Student: The target is an ABC transporter ATP-binding protein from Lachnospiraceae, possibly just one domain of it. The binder is a 90-residue minibinder.

Target: MGFVFQEFYLMDSLDVFENIMLPFYISKTVDNAKKERARMLMDQFGIRLLEKKMPTELSGGERQRVAICRALINDPEIIFADEPTGNLDSKSGKIVIDALKDINEHMGKTIIMVTHDPQMASYCSRLILLKDGVILEDLEKNRNQESFYQEILGKMKEL

Starting binder: DLSFKGIEIELNDDGSAVIVISGSSPSGWLSRILEAFLALAKVDPKFKKYAKLFVKALDLFREKVKNKKPSPAAKVLAFQQSFDEVEAKQ

This is the structural model for those sequences.
Amino acid sequence: MGFVFQEFYLMDSLDVFENIMLPFYISKTVDNAKKERARMLMDQFGIRLLEKKMPTELSGGERQRVAICRALINDPEIIFADEPTGNLDSKSGKIVIDALKDINEHMGKTIIMVTHDPQMASYCSRLILLKDGVILEDLEKNRNQESFYQEILGKMKEL
Amino acid sequence: DLSFKGIEIELNDDGSAVIVISGSSPSGWLSRILEAFLALAKVDPKFKKYAKLFVKALDLFREKVKNKKPSPAAKVLAFQQSFDEVEAKQ
Repeated sequence: MGFVFQEFYLMDSLDVFENIMLPFYISKTVDNAKKERARMLMDQFGIRLLEKKMPTELSGGERQRVAICRALINDPEIIFADEPTGNLDSKSGKIVIDALKDINEHMGKTIIMVTHDPQMASYCSRLILLKDGVILEDLEKNRNQESFYQEILGKMKEL
Repeated sequence: DLSFKGIEIELNDDGSAVIVISGSSPSGWLSRILEAFLALAKVDPKFKKYAKLFVKALDLFREKVKNKKPSPAAKVLAFQQSFDEVEAKQ
């Protein structure tokens, strides 16, 4: 299982490559195939040229794409994304959401996204609306993103 | 085969699920993950195993950080490692 957080939680003492490879450093299972996988993921998410940079040298959007690569390095079945765009501007946030959609649609991974933003929720195929641990709604996207967004907004106003 | 993502089968296999937490949501990421998996377990039996794995991973995580004061990033990594260890034992 992989995790992506609003606060990124990168290790500031490690460069981009080391952050992505960190699960293998901890388990002491580093090999060349795993290094090539890390580079392949960095290419896929447009951060290959940042390999030797430290997290403090990155934008929020770049940090989040590093965190996405780290989440994918062990080839998980599920990615849990907790407010993945909460610290990003709308342009950088869209890039991150498109990356999560690609992971779901083209890599076949399950994405569980937690958000309070109805626009972010509208990118997904299903909404489970929670309040204090209670499921209030379970909605599916039947048409398009805009109609789903309006439906989500309507349900949130009933809170 | 079946491409309608957002129906029971596709939500489990191709990952088309989202949880929106409104109002007074839990303040910590551990509490949000727990709330999410408990909710998902109510609507899809596939996620019951992940709720169980989360509880076991939390116990292992507490032992790993006992008498330590890890940074926020180190906590996330320790929990992720604990989850992976528990999952591997299944």

Where do they meet?

Tutor: The binder's strand pairs with target strands around Met113 and Ile128. Its first helix covers target Phe80, Ile112 and Leu130, and its third lies along Met1, Phe3 and Tyr9. All structures and binding effects here come from calculation, not measurement.

Student: What happens with binder Ala36 to Phe and Tyr50 to Leu?

Tutor: Ala36 rests on target Phe80, and Tyr50 on Ile78. The mutant underperforms in silico. Leu50 keeps Ile78, but Phe36 meets Ile112 and Leu130 instead, and the pose shifts. The ring may be too bulky there.

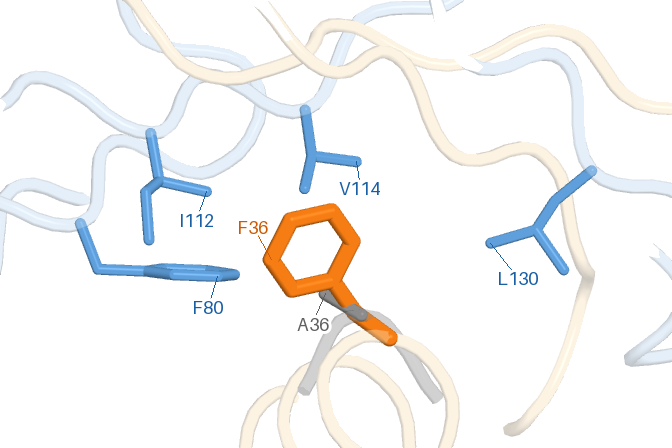
Ala36 to Phe near target Phe80, Ile112 and Leu130, with the old side chain gray, the new orange and target residues blue. Each close-up shows one of several predicted models, with close polar atoms joined by dashes; some don't hold up in repeat predictions, and the text doesn't count them.

Student: And Ala17 to Pro with Phe83 to Glu?

Tutor: Ala17 grazes target Ile111 and Arg126, while Phe83 contacts Met1. Predicted affinity decreases sharply, and no reliable complex emerges. Proline removes a backbone hydrogen-bond donor and glutamate puts charge against methionine, so either could be responsible.

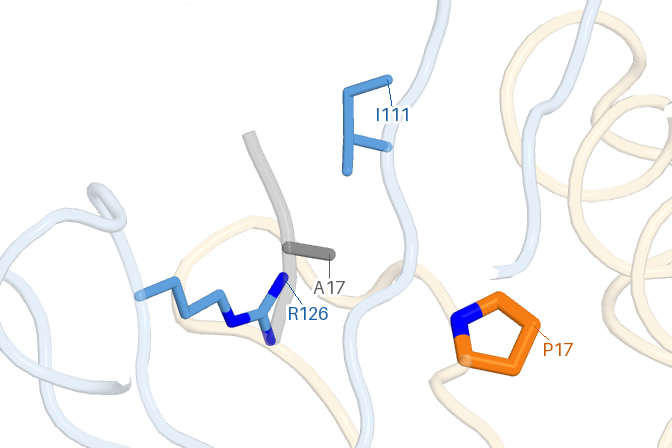
Ala17 to Pro, laid onto the earlier pose, near target Ile111 and Arg126.

Student: Val20 to Lys with Glu35 to Lys?

Tutor: Val20 touches target Thr115, Leu127 and Leu129 and pairs with the Ile128 and Leu130 backbone. Glu35 touches Leu130 and hydrogen-bonds to Gly133. Predicted affinity hardly changes. The pose shifts and both lysines lose most contact, but a new bond from binder Asp84 to target Asn74 may compensate.

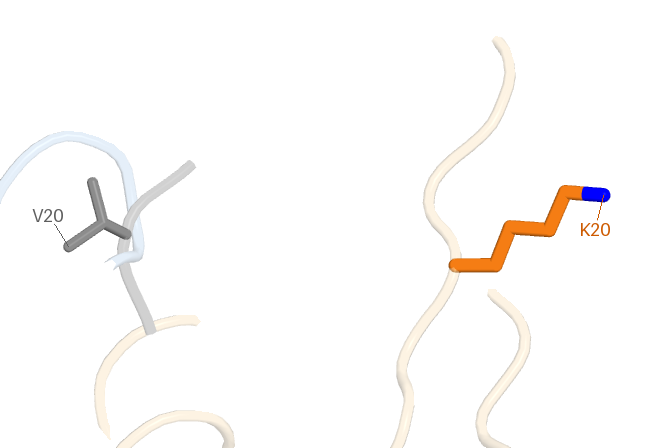
Val20 to Lys, with the old binder laid onto the new pose and no target residue close enough to draw.

Student: How about Ile19 to Leu and Ala73 to Val?

Tutor: Ile19 pairs with target Met113 and Thr115 and touches Leu130; Ala73 meets Tyr9. The calculation is indifferent. In a shifted pose, Leu19 pairs with Ile128, and Val73 adds Leu10 and Met11. The strand seems able to trade partners at little cost.

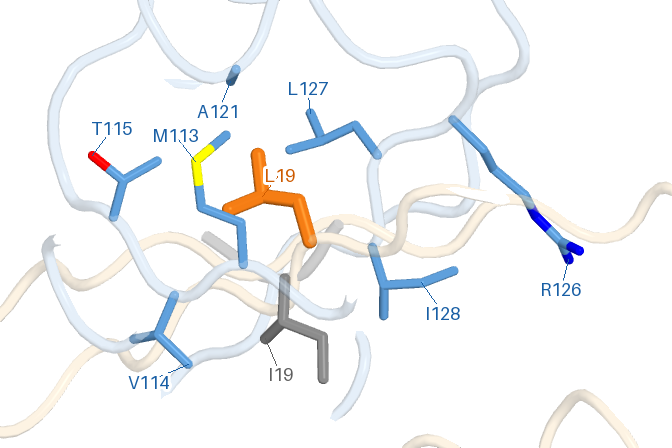
Ile19 to Leu among target Met113, Thr115, Leu127 and Ile128.

Student: Asn12 to His with Leu40 to Tyr?

Tutor: Asn12 has no lasting contact, and Leu40 sits against target Ile112. This pair is disfavored by the calculation. His12 gains a backbone hydrogen bond with Asn104, but Tyr40 only brushes Ile128, and binder Phe47 also loses Ile112. Losing that hydrophobic cover probably outweighs the bond.

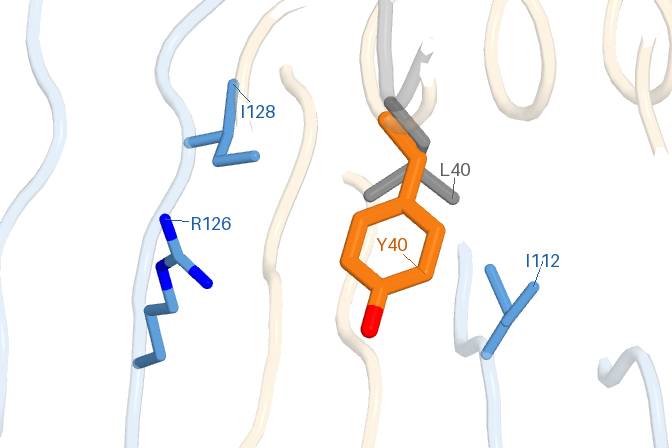
Leu40 to Tyr near target Ile112, Arg126 and Ile128.

Student: Phe37 to Pro and Phe47 to Ile?

Tutor: Phe37 spans target Met1, Phe80 and Ile112; Phe47 covers Ile78 and Ile112. The mutant badly underperforms in silico, with no dependable placement. Proline plausibly disrupts the first helix, though the loss of either ring could also matter.

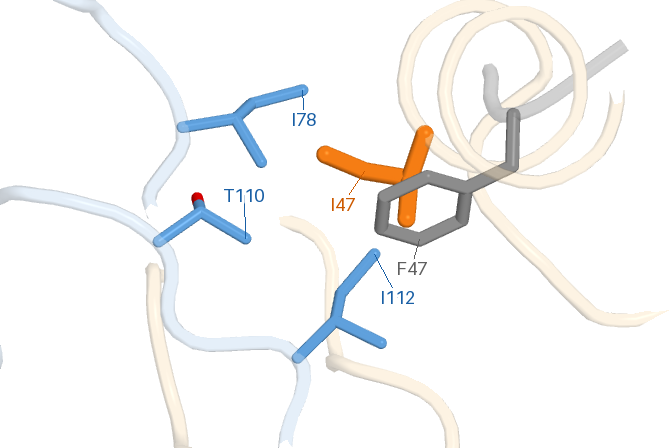
Phe47 to Ile beside target Ile78, Thr110 and Ile112.

Student: What of Leu11 to Met with Val18 to Ile?

Tutor: Leu11 skims target Thr110 and Ser125. Val18 touches Met113, Cys124, Arg126 and Leu127, and pairs with Arg126 and Ile128. Predicted affinity holds level. Met11 makes no stable contact, while Ile18 keeps the pairing and touches Ala121 and Cys124, apparently an even exchange.

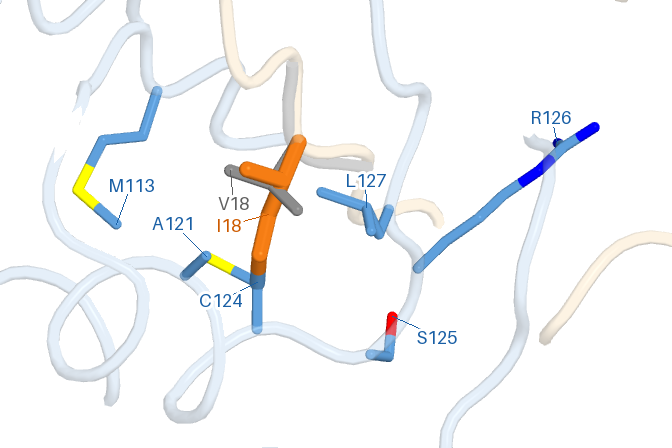
Val18 to Ile near target Met113, Ala121, Cys124 and Arg126.

Student: Ile7 to Tyr and Phe83 to Asp?

Tutor: Ile7 has no regular partner, and Phe83 lies on target Met1. The calculation strongly disfavors the mutant and cannot place it confidently. Both acids at 83 accompany a collapse, suggesting that Met1 wants a nonpolar neighbor, although neither substitution is tested alone.

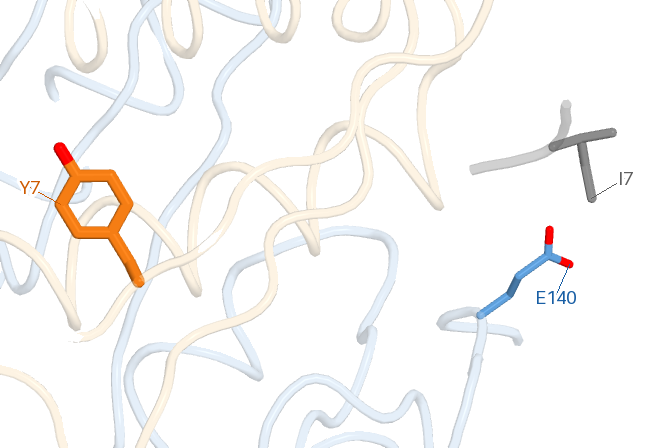
Ile7 to Tyr, laid onto the earlier pose, near target Glu140.

Student: Ala36 to Asn with Ala74 to Tyr?

Tutor: Ala36 contacts target Phe80, and Ala74 just reaches Met11. Predicted affinity decreases steeply, leaving the pose uncertain. Position 36 may need to stay small, which would fit the Phe result too, but Tyr74 could also crowd the interface.

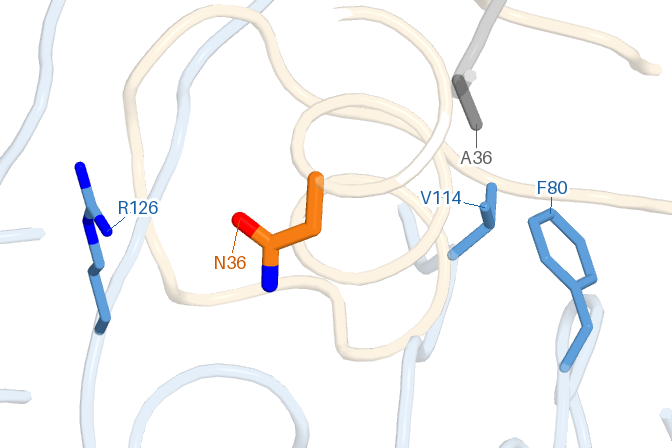
Ala36 to Asn, laid onto the earlier pose, near target Phe80, Val114 and Arg126.

Student: Val20 to Ala and Ala39 to Val?

Tutor: Val20 lies against target Thr115, Leu127 and Leu129; Ala39 against Leu130 and Ile135. In silico, this ties with the running best. The pose shifts, Ala20 keeps only its backbone bonds, and Val39 adds Ile128. The side chain at 20 looks dispensable.

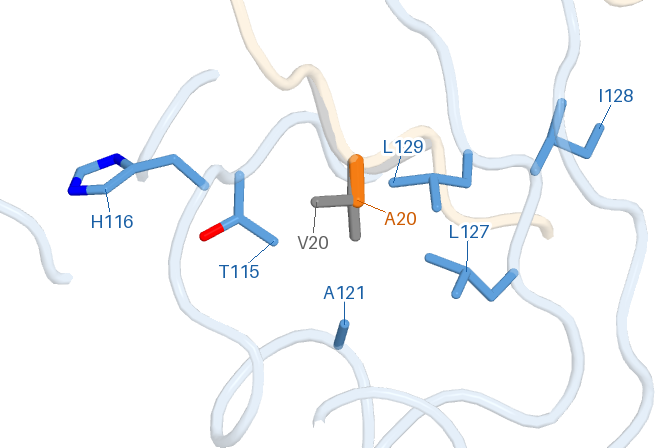
Val20 to Ala near target Thr115, Leu127 and Leu129.

Student: Glu8 to Ala with Glu35 to Tyr?

Tutor: Glu8 grazes target Arg126, and Glu35 engages Leu130 and Gly133. The calculation has no preference. In a shifted pose, both new residues make only glancing contacts. As with Lys35, the Gly133 bond disappears without evident cost, so it seems optional.

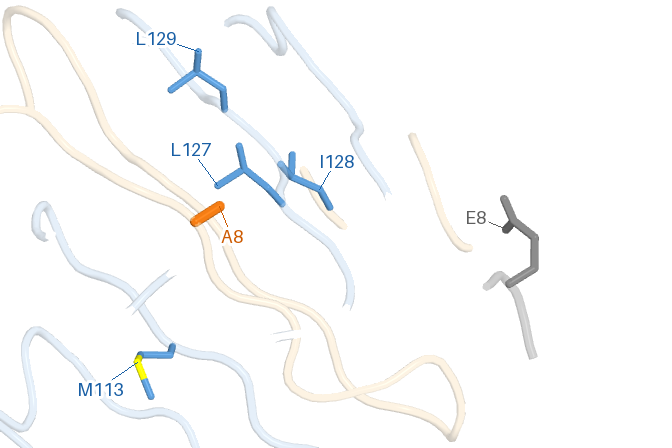
Glu8 to Ala, with the old binder laid onto the new pose, near target Met113, Leu127, Ile128 and Leu129.

Student: Pro72 to Phe and Leu77 to His?

Tutor: Pro72 rests against target Tyr9, and Leu77 against Met11 and Leu22. The mutant is heavily disfavored by the calculation, with no trustworthy pose. Added bulk at 72 or polarity at 77 may unseat the third helix.

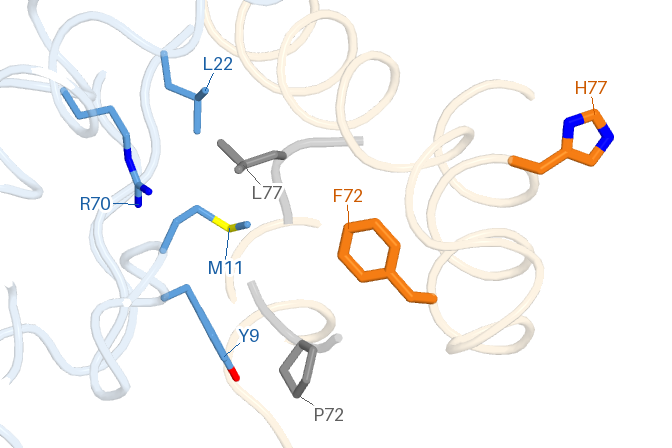
Pro72 to Phe and Leu77 to His, laid onto the earlier pose, near target Tyr9, Met11 and Leu22.

Student: Val18 to Met with Gly23 to Met?

Tutor: Val18 sits by target Met113 and Cys124, pairing with Arg126 and Ile128; Gly23 has no consistent contact. The mutant outperforms in silico and becomes the running best. Met18 reaches Leu100, Lys101, Asn104, Ile111 and Cys124, while Met23 covers Val114 and Leu130. The strand slides, so position 20 inherits the old pairing of 18, and binder Asn12 and Ser16 bond to Asn104. The long, flexible side chains probably suit this new alignment, though their shares cannot be separated.

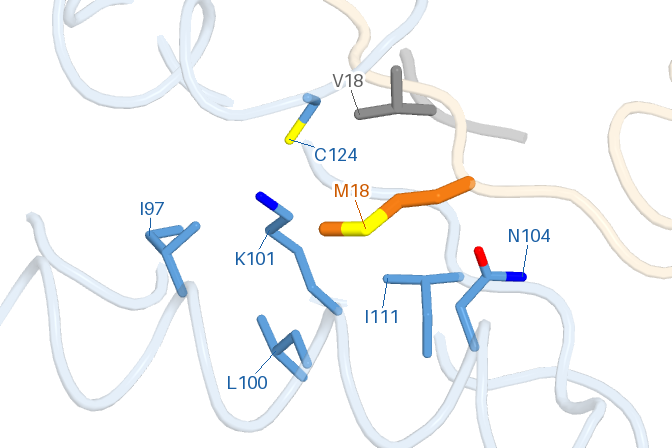
Val18 to Met, with the old binder laid onto the new pose, near target Leu100, Asn104, Ile111 and Cys124.

Student: From there, Leu2 to Lys and Val20 to Gly?

Tutor: Leu2 has no settled contact. Val20 now touches target Met113, Ala121, Cys124 and Leu127. Predicted affinity increases, and both substitutions carry forward. Lys2 stays unengaged, Gly20 keeps the backbone pairing, and binder Met18 gains Met113 and backbone bonds with Ser125. In this alignment, removing the side chain may let the strand settle closer.

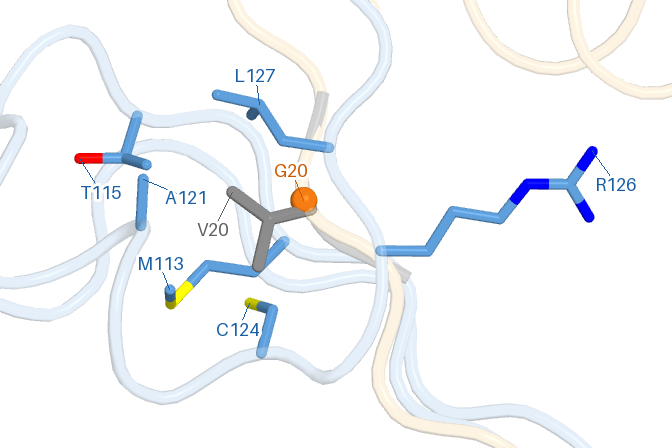
Val20 to Gly near target Met113, Ala121, Cys124 and Leu127.

Student: Ala39 to Leu with Gln80 to Glu?

Tutor: Ala39 meets target Leu130 and Ile135, and Gln80 meets Phe3. Against the running best, the mutant underperforms in silico. Leu39 adds Ile128 and Glu80 keeps Phe3, but binder Met18, Ile21 and Glu35 lose contacts. Leucine may overfill a spot that earlier tolerates valine, or charge may suit Phe3 poorly.

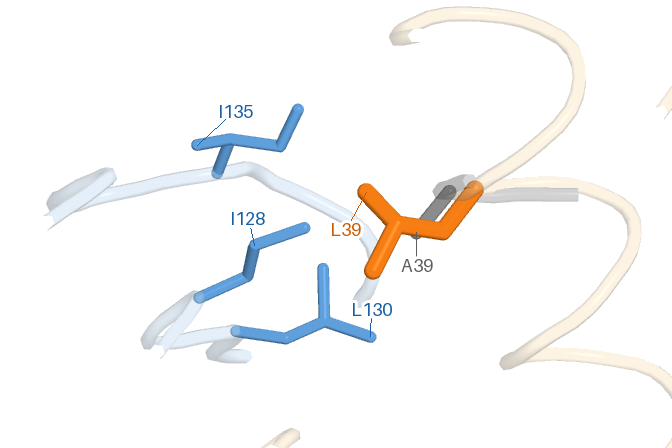
Ala39 to Leu beside target Ile128, Leu130 and Ile135.

Student: Asp14 to Asn and Phe83 to Tyr?

Tutor: Asp14 brushes target Gly108, and Phe83 contacts Met1. The calculation favors this mutant, making it the running best. Asn14 touches Gly108 and hydrogen-bonds to the backbone of Asn104 and Glu105, while Tyr83 keeps Met1. Unlike aspartate, the amide can donate to backbone carbonyls, a likely contribution, though Tyr83 may help too.

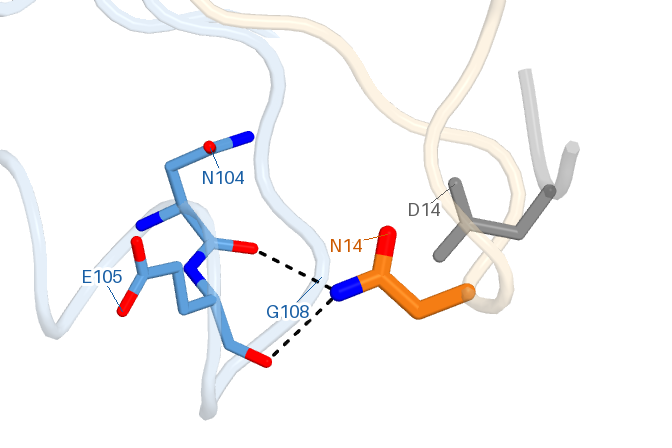
Asp14 to Asn beside target Asn104, Glu105 and Gly108.

Student: Phe4 to His with Phe47 to Tyr?

Tutor: Phe4 skims target Asp138, and Phe47 now only grazes Ile78 and Ile112. Predicted affinity is essentially unchanged, so neither substitution is kept. His4 makes no lasting contact and Tyr47 settles against Ile78, but binder Ile7 and Glu8 lose backbone bonds with Arg126. Gains and losses seem to cancel.

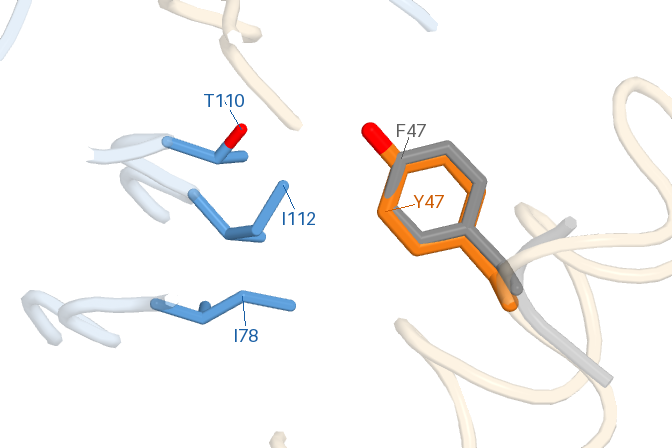
Phe47 to Tyr near target Ile78, Thr110 and Ile112.

Student: Which design is best overall?

Tutor: The one carrying Lys2, Asn14, Met18, Gly20, Met23 and Tyr83. It far outperforms the start in silico, with a confidently predicted interface.

Its sequence: DKSFKGIEIELNDNGSAMIGISMSSPSGWLSRILEAFLALAKVDPKFKKYAKLFVKALDLFREKVKNKKPSPAAKVLAFQQSYDEVEAKQ

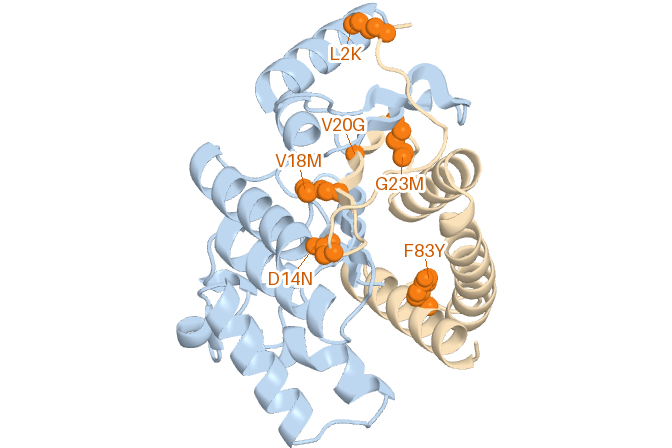
The final complex, with the target pale blue, the binder pale orange and side chains that differ from the start as orange spheres.

Student: So what does this target want?

Tutor: The predictions favor a binder strand that pairs on both sides, with target Ile111 to Thr115 and Ser125 to Leu130. It does best with methionines at binder 18 and 23, glycine at 20, and neutral hydrogen-bonding side chains at 12, 14 and 16 near target Asn104.

On the helices, they favor small residues at binder 36 and 39, Phe37 and Leu40 over target Ile112, Pro72 by Tyr9, Leu77 by Leu22, and an aromatic at 83 against Met1. Position 35 is forgiving. They argue against proline within the strand or first helix, acids at 83, bulk at 36 or 40, and histidine at 77, although each warning rests on paired substitutions.